# Substitutions in a minibinder against a DUF2442 domain-containing protein from Lentisphaerota

Target sequence: MICYLTNAKYLGDYRFLVVFSTGEKAELDLKKQLLSAPGVMGELFKKKPSSVRDFYLDPWPTLAWKCGYDIAPEKLYEIALSQKTHSKKKK

Starting minibinder: NNAAYERLDYFLKNARFKIYGYENLGIGMLENLKENMKWAFKYLVMQLEINAYGEVAEILRMIERAKTIEDLKRVVDRIDEVLRRLLQ

Predicted structure:
């Protein structure tokens, strides 16, 4: 199945609720990605955290911002898996 | 099969669209485009069950070494050529 976002909502504090093309829903903490974005994009998110709220879904579709930053939906899916697995603490 | 070619064509369309967009926004976005392409390509390879490890590694190296948008255009063309052949 092709991986992309069908819906997204900003929850504040760099967190997003996304729906993947699989129908799966995930809450993502994107603080690391946004604050480590290359060059002026990362500096913008640091200086003006409120700019994180002004995302849109581009034609991919995925999370995108006017400054040019976007995140591949496949990466978002891996982040979702990693953050769920870490939260559950596999034995 | 038809589903595999549709998956490849979807990847190629999106990759080319993003390259065109970054070309218009300037070279400073190159690192972000490379990161996204690497993730999308790894998933494509996994979903298509490609086991041509040498050619996959070559393509990943090409993405990593790319220094211009023109380099990435060549990478996308290489992916098209290699994966389309392997899916026959």
């Amino acid at each position: 199945m092709i991986c992309y976002l069908t819906n997204a909502k900003y929850l504040g504090d760099y967190r997003f609720l996304v729906v993947f093309s699989t129908g799966e829903k995930a809450e993502l903490d994107l603080k690391k990605q946004l604050l480590s974005a290359p060059g002026v994009m990362g500096e913008l998110f640091k200086k003006k955290p409120s700019s994180v709220r002004d995302f849109y879904l581009d034609p991919w579709p995925t999370l995108a911002w006017k400054c040019g930053y976007d995140i591949a939906p496949e990466k978002l899916y891996e982040i979702a898996l990693s953050q769920k697995t870490h939260s559950k603490k596999k034995k | 099969n038809n589903a595999a070619y549709e998956r490849l064509d979807y990847f190629l369309k999106n990759a080319r669209f993003k390259i065109y967009g970054y070309e218009n926004l300037g070279i400073g976005m190159l690192e972000n485009l490379k990161e996204n392409m690497k993730w999308a390509f790894k998933y494509l390879v996994m979903q298509l069950e490609i086991n041509a490890y040498g050619e996959v590694a070559e393509i990943l190296r090409m993405i990593e070494r790319a220094k211009t948008i023109e380099d990435l255009k060549r990478v996308v063309d290489r992916i098209d050529e290699v994966l389309r052949r392997l899916l026959q």

All structures and outcomes below are computed predictions, and none has been checked by experiment.

## Binder helix 2 and its neighbours

In the first trial, E35L was predicted to bind far more weakly than the starting design. Binder Glu35 had formed a salt bridge with target Lys75, and the variant had no reliable binding mode. Leucine cannot pair with lysine's charge, which probably explained the loss.

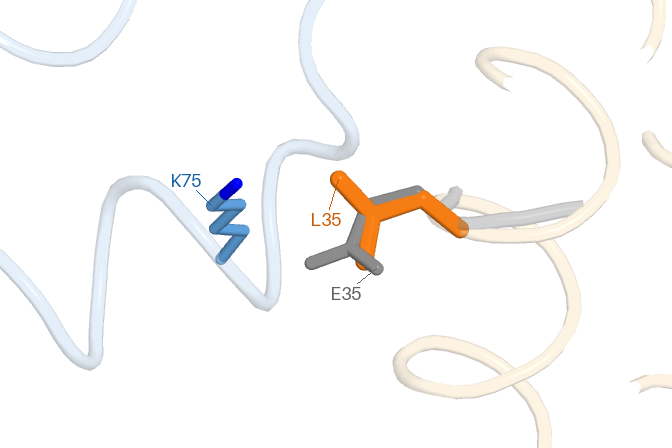
E35L beside target Lys75, with the old side chain in gray, the new one in orange and target residues in blue. In every panel, a dashed line is a polar contact in that particular model; only those that persist from model to model count as bonds in the text.

F17L with N36E scored far below the starting design and could not be placed with confidence. Binder Phe17 had packed against target Pro59, while Asn36 had hydrogen-bonded to target Asp70 and the backbone at Asp70 and Ala72. Glutamate would lack the amide's hydrogen-bond donor and could repel Asp70, although neither substitution was tried alone.

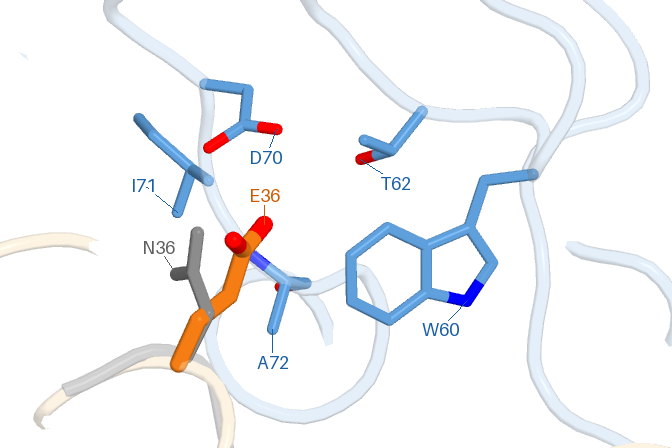
N36E with target Trp60, Asp70, Ile71 and Ala72.

With M29E, predicted affinity decreased. Met29, in the binder's loop, had rested against target Met41 and Gly68, and the variant's position was uncertain. A charged group was probably a poor match for this largely nonpolar patch.

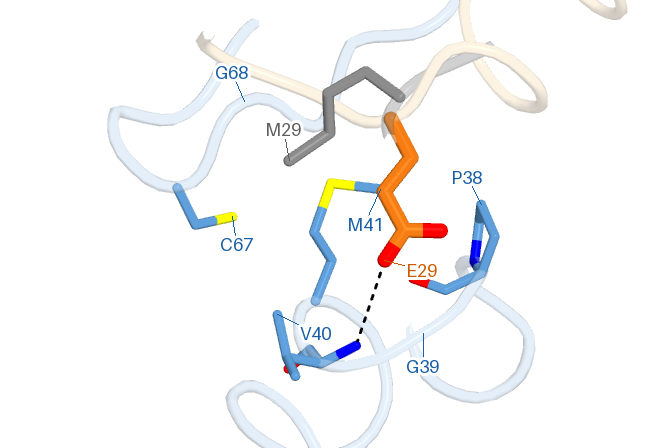
M29E with target Pro38, Gly39, Met41 and Gly68.

N32A scored far below the starting design, with no dependable pose. Binder Asn32 had packed against target Tyr69 and hydrogen-bonded to both the backbone and side chain of Asp70. Alanine's methyl group was presumably unable to replace that polar contact.

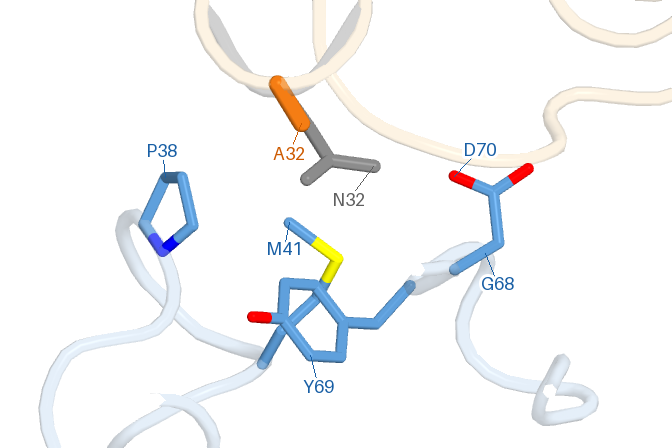
N32A with target Gly68, Tyr69 and Asp70.

Q47N was predicted to bind much more weakly. Binder Gln47 had hydrogen-bonded to the backbone of target Met1, and the variant yielded no trustworthy complex. Asparagine keeps the amide but is one carbon shorter, so reach may have mattered.

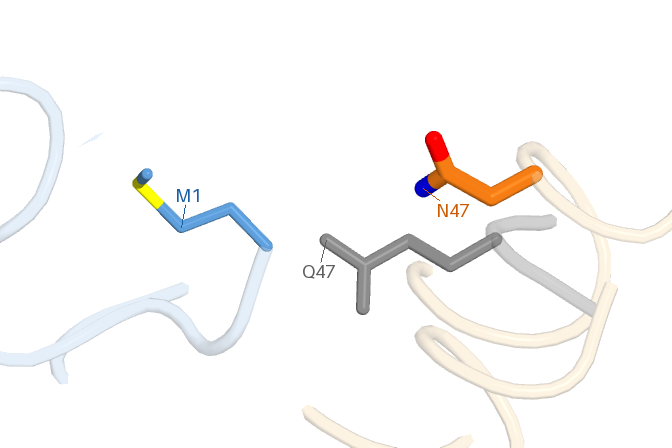
Q47N near target Met1.

## Contacts with target Pro59, Asp70 and Lys75

F17Y with E35D scored above the starting design and became the current lead. Binder Tyr17 still packed against target Pro59, Asp35 kept the salt bridge to target Lys75, and binder Tyr10 gained packing against target Trp60. Unlike leucine, aspartate preserved the negative charge at position 35. The gain could not be assigned to either substitution.

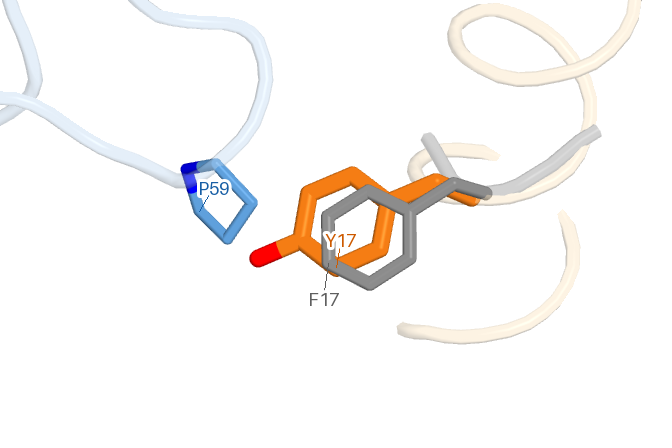
F17Y beside target Pro59.

With N32K, predicted affinity fell far below that of the current lead, and no pose was well supported. Lysine might seem suited to target Asp70, but it is longer and more flexible than asparagine. Taken with the alanine result, this suggested that the site needed a compact amide against target Tyr69 and the Asp70 backbone.

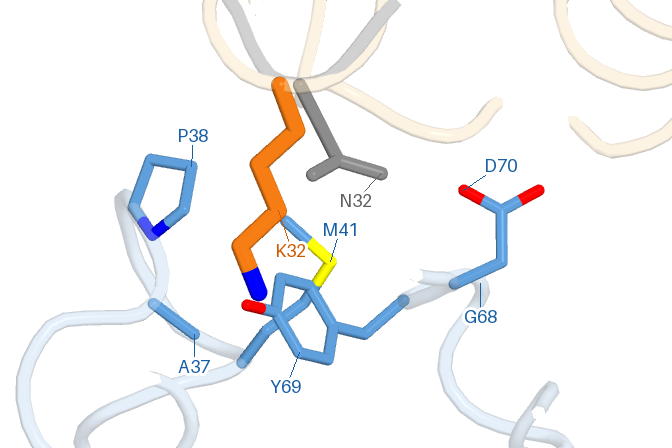
N32K with target Met41, Tyr69 and Asp70.

W39F was predicted to bind more tightly and was carried forward. Binder Phe39 lay against target Lys75 and Glu78, as tryptophan had. The smaller ring may have fitted their aliphatic stems better, but the unchanged contacts did not reveal the cause.

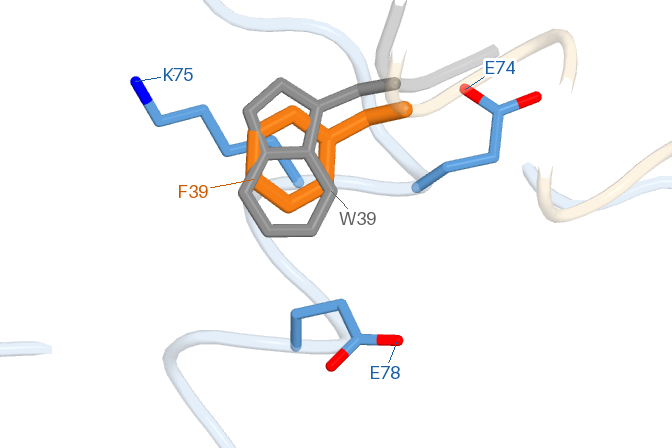
W39F with target Glu74, Lys75 and Glu78.

## The target's N-terminus and acidic surface

R7E with G21R increased predicted affinity, and both were kept. Binder Arg7 had packed against target Ile2; Glu7 did so too, and also packed against Met1 and hydrogen-bonded to its backbone. A carboxylate plausibly suited the chain's amino end. Binder Arg21 only grazed target Gly68, where glycine had made no consistent contact.

Elsewhere, binder Met29 traded target Gly68 for Pro38 and Gly39, and binder Asn32 lost its bond to the side chain of target Asp70. The contributions of the two substitutions remained unresolved.

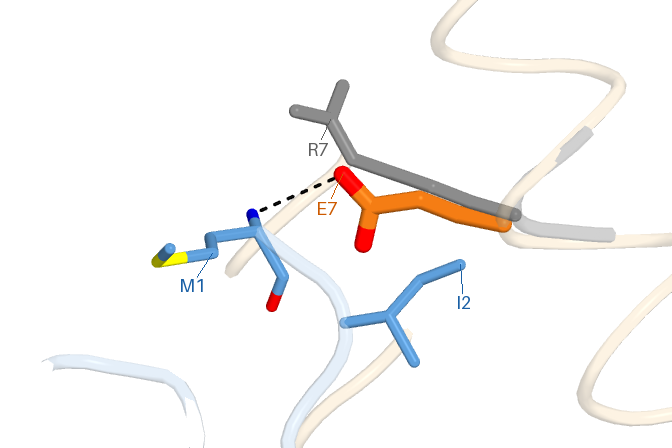
R7E with target Met1 and Ile2.

K18V with N36I scored far below the current lead and left the binding mode undefined. Binder Lys18 had formed salt bridges with target Asp58 and Asp70 and packed against Trp60, while binder Asn36 had hydrogen-bonded to target Asp70 and the Ala72 backbone. Nonpolar side chains can make neither type of polar bond, so either substitution could have been responsible.

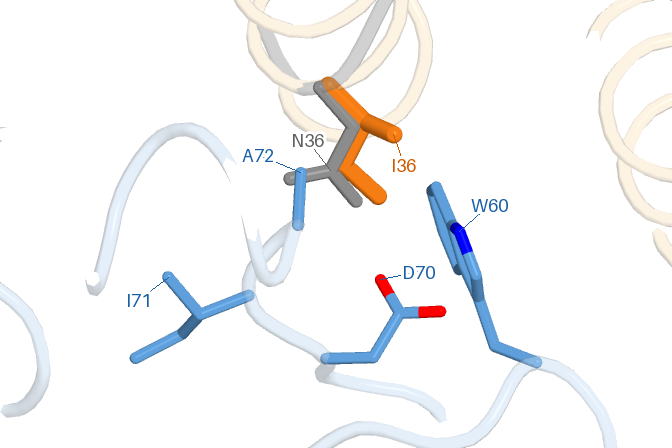
N36I with target Trp60, Asp70, Ile71 and Ala72.

For F39L with Q47R, predicted affinity decreased sharply, and the complex could not be modelled reliably. Binder Phe39 had covered target Glu74, Lys75 and Glu78, and Gln47 had bonded to the backbone of target Met1. Losing the flat ring, placing a positive charge near the amino terminus, or both may have contributed.

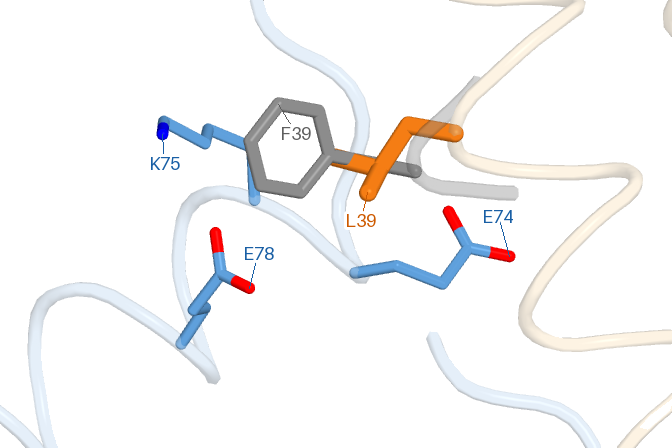
F39L with target Glu74, Lys75 and Glu78.

## Around target Trp60 and Glu74

N14R scored above the current lead and replaced it. Binder Asn14 had packed against target Trp60, and Arg14 retained that contact while adding a salt bridge to target Glu74. Arginine's length and charge probably let it engage both the ring and the acid.

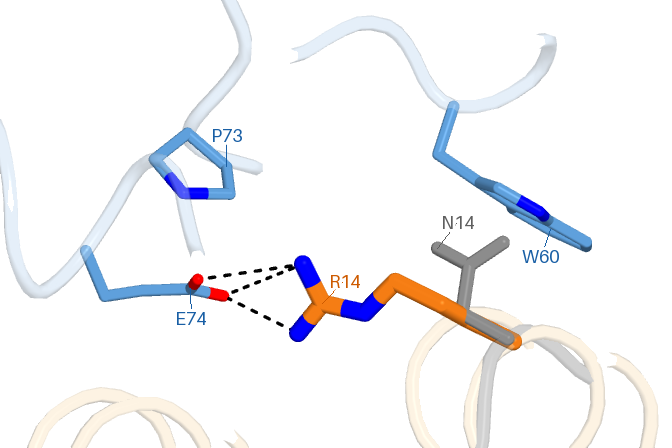
N14R with target Trp60, Pro73 and Glu74.

A40N left predicted affinity essentially unchanged and was not kept. Binder Ala40 had only brushed target Glu74, whereas Asn40 hydrogen-bonded to it. The new bond may merely have offset the cost of removing water from the polar groups.

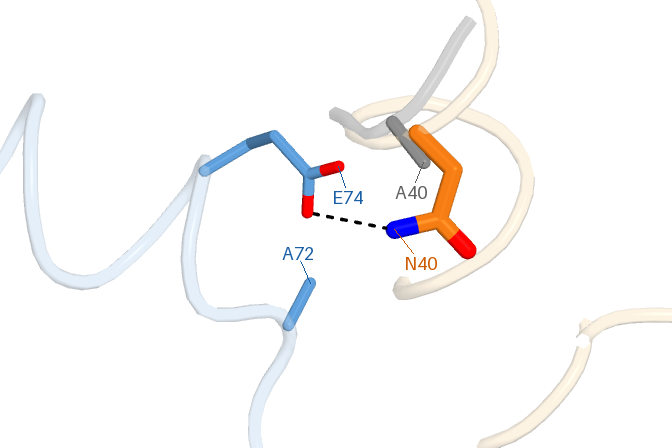
A40N with target Ala72 and Glu74.

K18N with A40L was predicted to bind far more weakly, with no convincing placement on the target. Neutral asparagine could not reproduce binder Lys18's salt bridges to target Asp58 and Asp70, and Leu40 put nonpolar bulk near target Glu74. Both variants that removed the charge at position 18 fared poorly, but each carried another substitution.

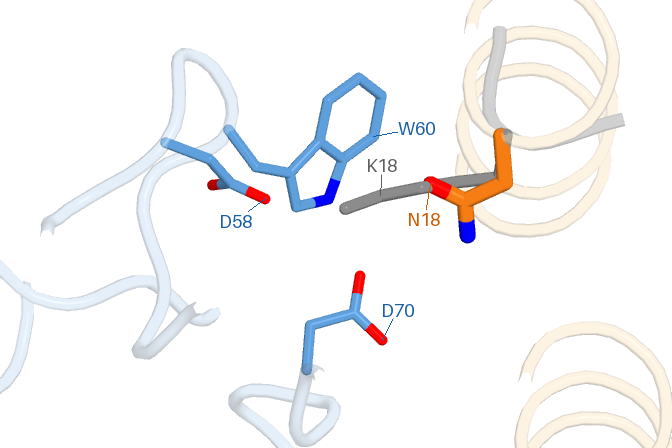
K18N with target Asp58, Trp60 and Asp70.

K13M scored far below the current lead. Binder Met13 packed against target Trp60, as Lys13 had, but binder Tyr10 lost its hydrogen bond to the Trp60 backbone. Binder Lys18 gained a hydrogen bond to target Thr62, and binder Arg21 gained salt bridges to target Asp58 and Asp70. These mixed changes did not explain the size of the drop, although lysine's charge may have suited the tryptophan ring or nearby acids.

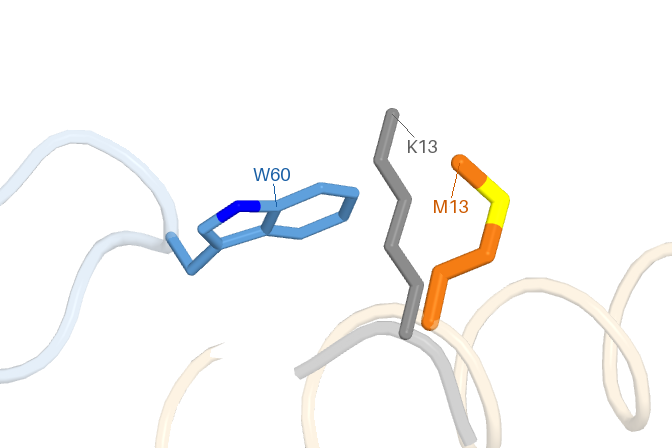
K13M beside target Trp60.

With K13F and K18R together, predicted affinity decreased greatly. Binder Phe13 maintained the packing against target Trp60, while Arg18 kept the salt bridge to target Asp70 but lost the one to Asp58. As with methionine, the lost charge at position 13 may have mattered, though its effect could not be separated from that of K18R.

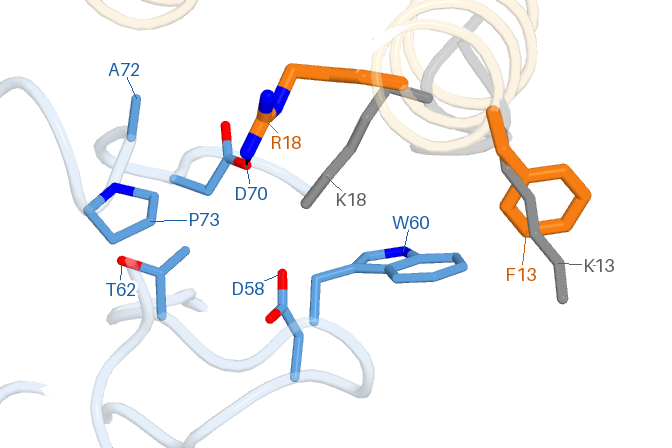
K18R and K13F with target Asp58, Trp60, Thr62 and Asp70.

## The assembled interface

The best design carried R7E, N14R, F17Y, G21R, E35D and W39F. It scored far above the starting design, and its interface was modelled with confidence.

Final sequence: NNAAYEELDYFLKRARYKIYRYENLGIGMLENLKDNMKFAFKYLVMQLEINAYGEVAEILRMIERAKTIEDLKRVVDRIDEVLRRLLQ

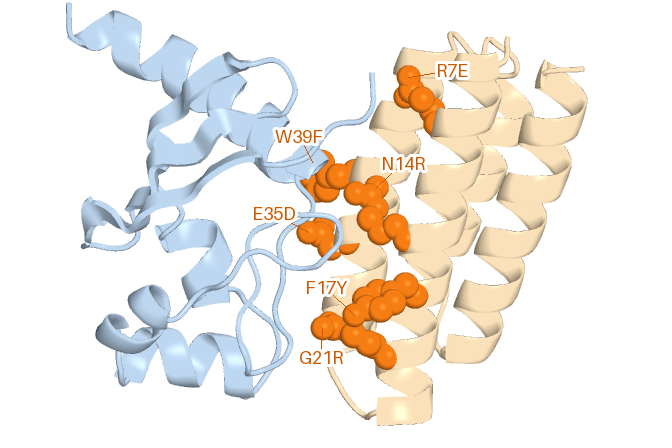
The whole final complex, with the target in pale blue, the binder in pale orange and side chains that differ from the start as orange spheres.

## What the target asks of a binder

The predictions favored surrounding target Trp60 with binder Tyr10, Lys13, Arg14 and Tyr17. They also favored matched charges: binder Lys18 against target Asp58 and Asp70, Arg14 against Glu74, and an acid at binder position 35 against Lys75.

Along the target's Tyr69 to Ala72 stretch, the preferred binder residues were compact amides, Asn32 and Asn36. Binder Met29 suited the nonpolar patch at target Pro38 and Met41, and phenylalanine outscored tryptophan at binder position 39, against target Lys75 and Glu78. Binder Glu7, Tyr43 and Gln47 held the backbone of target Met1 through hydrogen bonds. Support for the choices at binder positions 7, 17, 18, 21 and 36 came only from paired substitutions.

The predictions argued against nonpolar replacements for binder Lys13 or the acid at 35, a negative charge at 29, alanine or lysine at 32, and a shorter amide at 47. Extra polar contacts alone, as seen with A40N and K13M, did not ensure higher predicted affinity.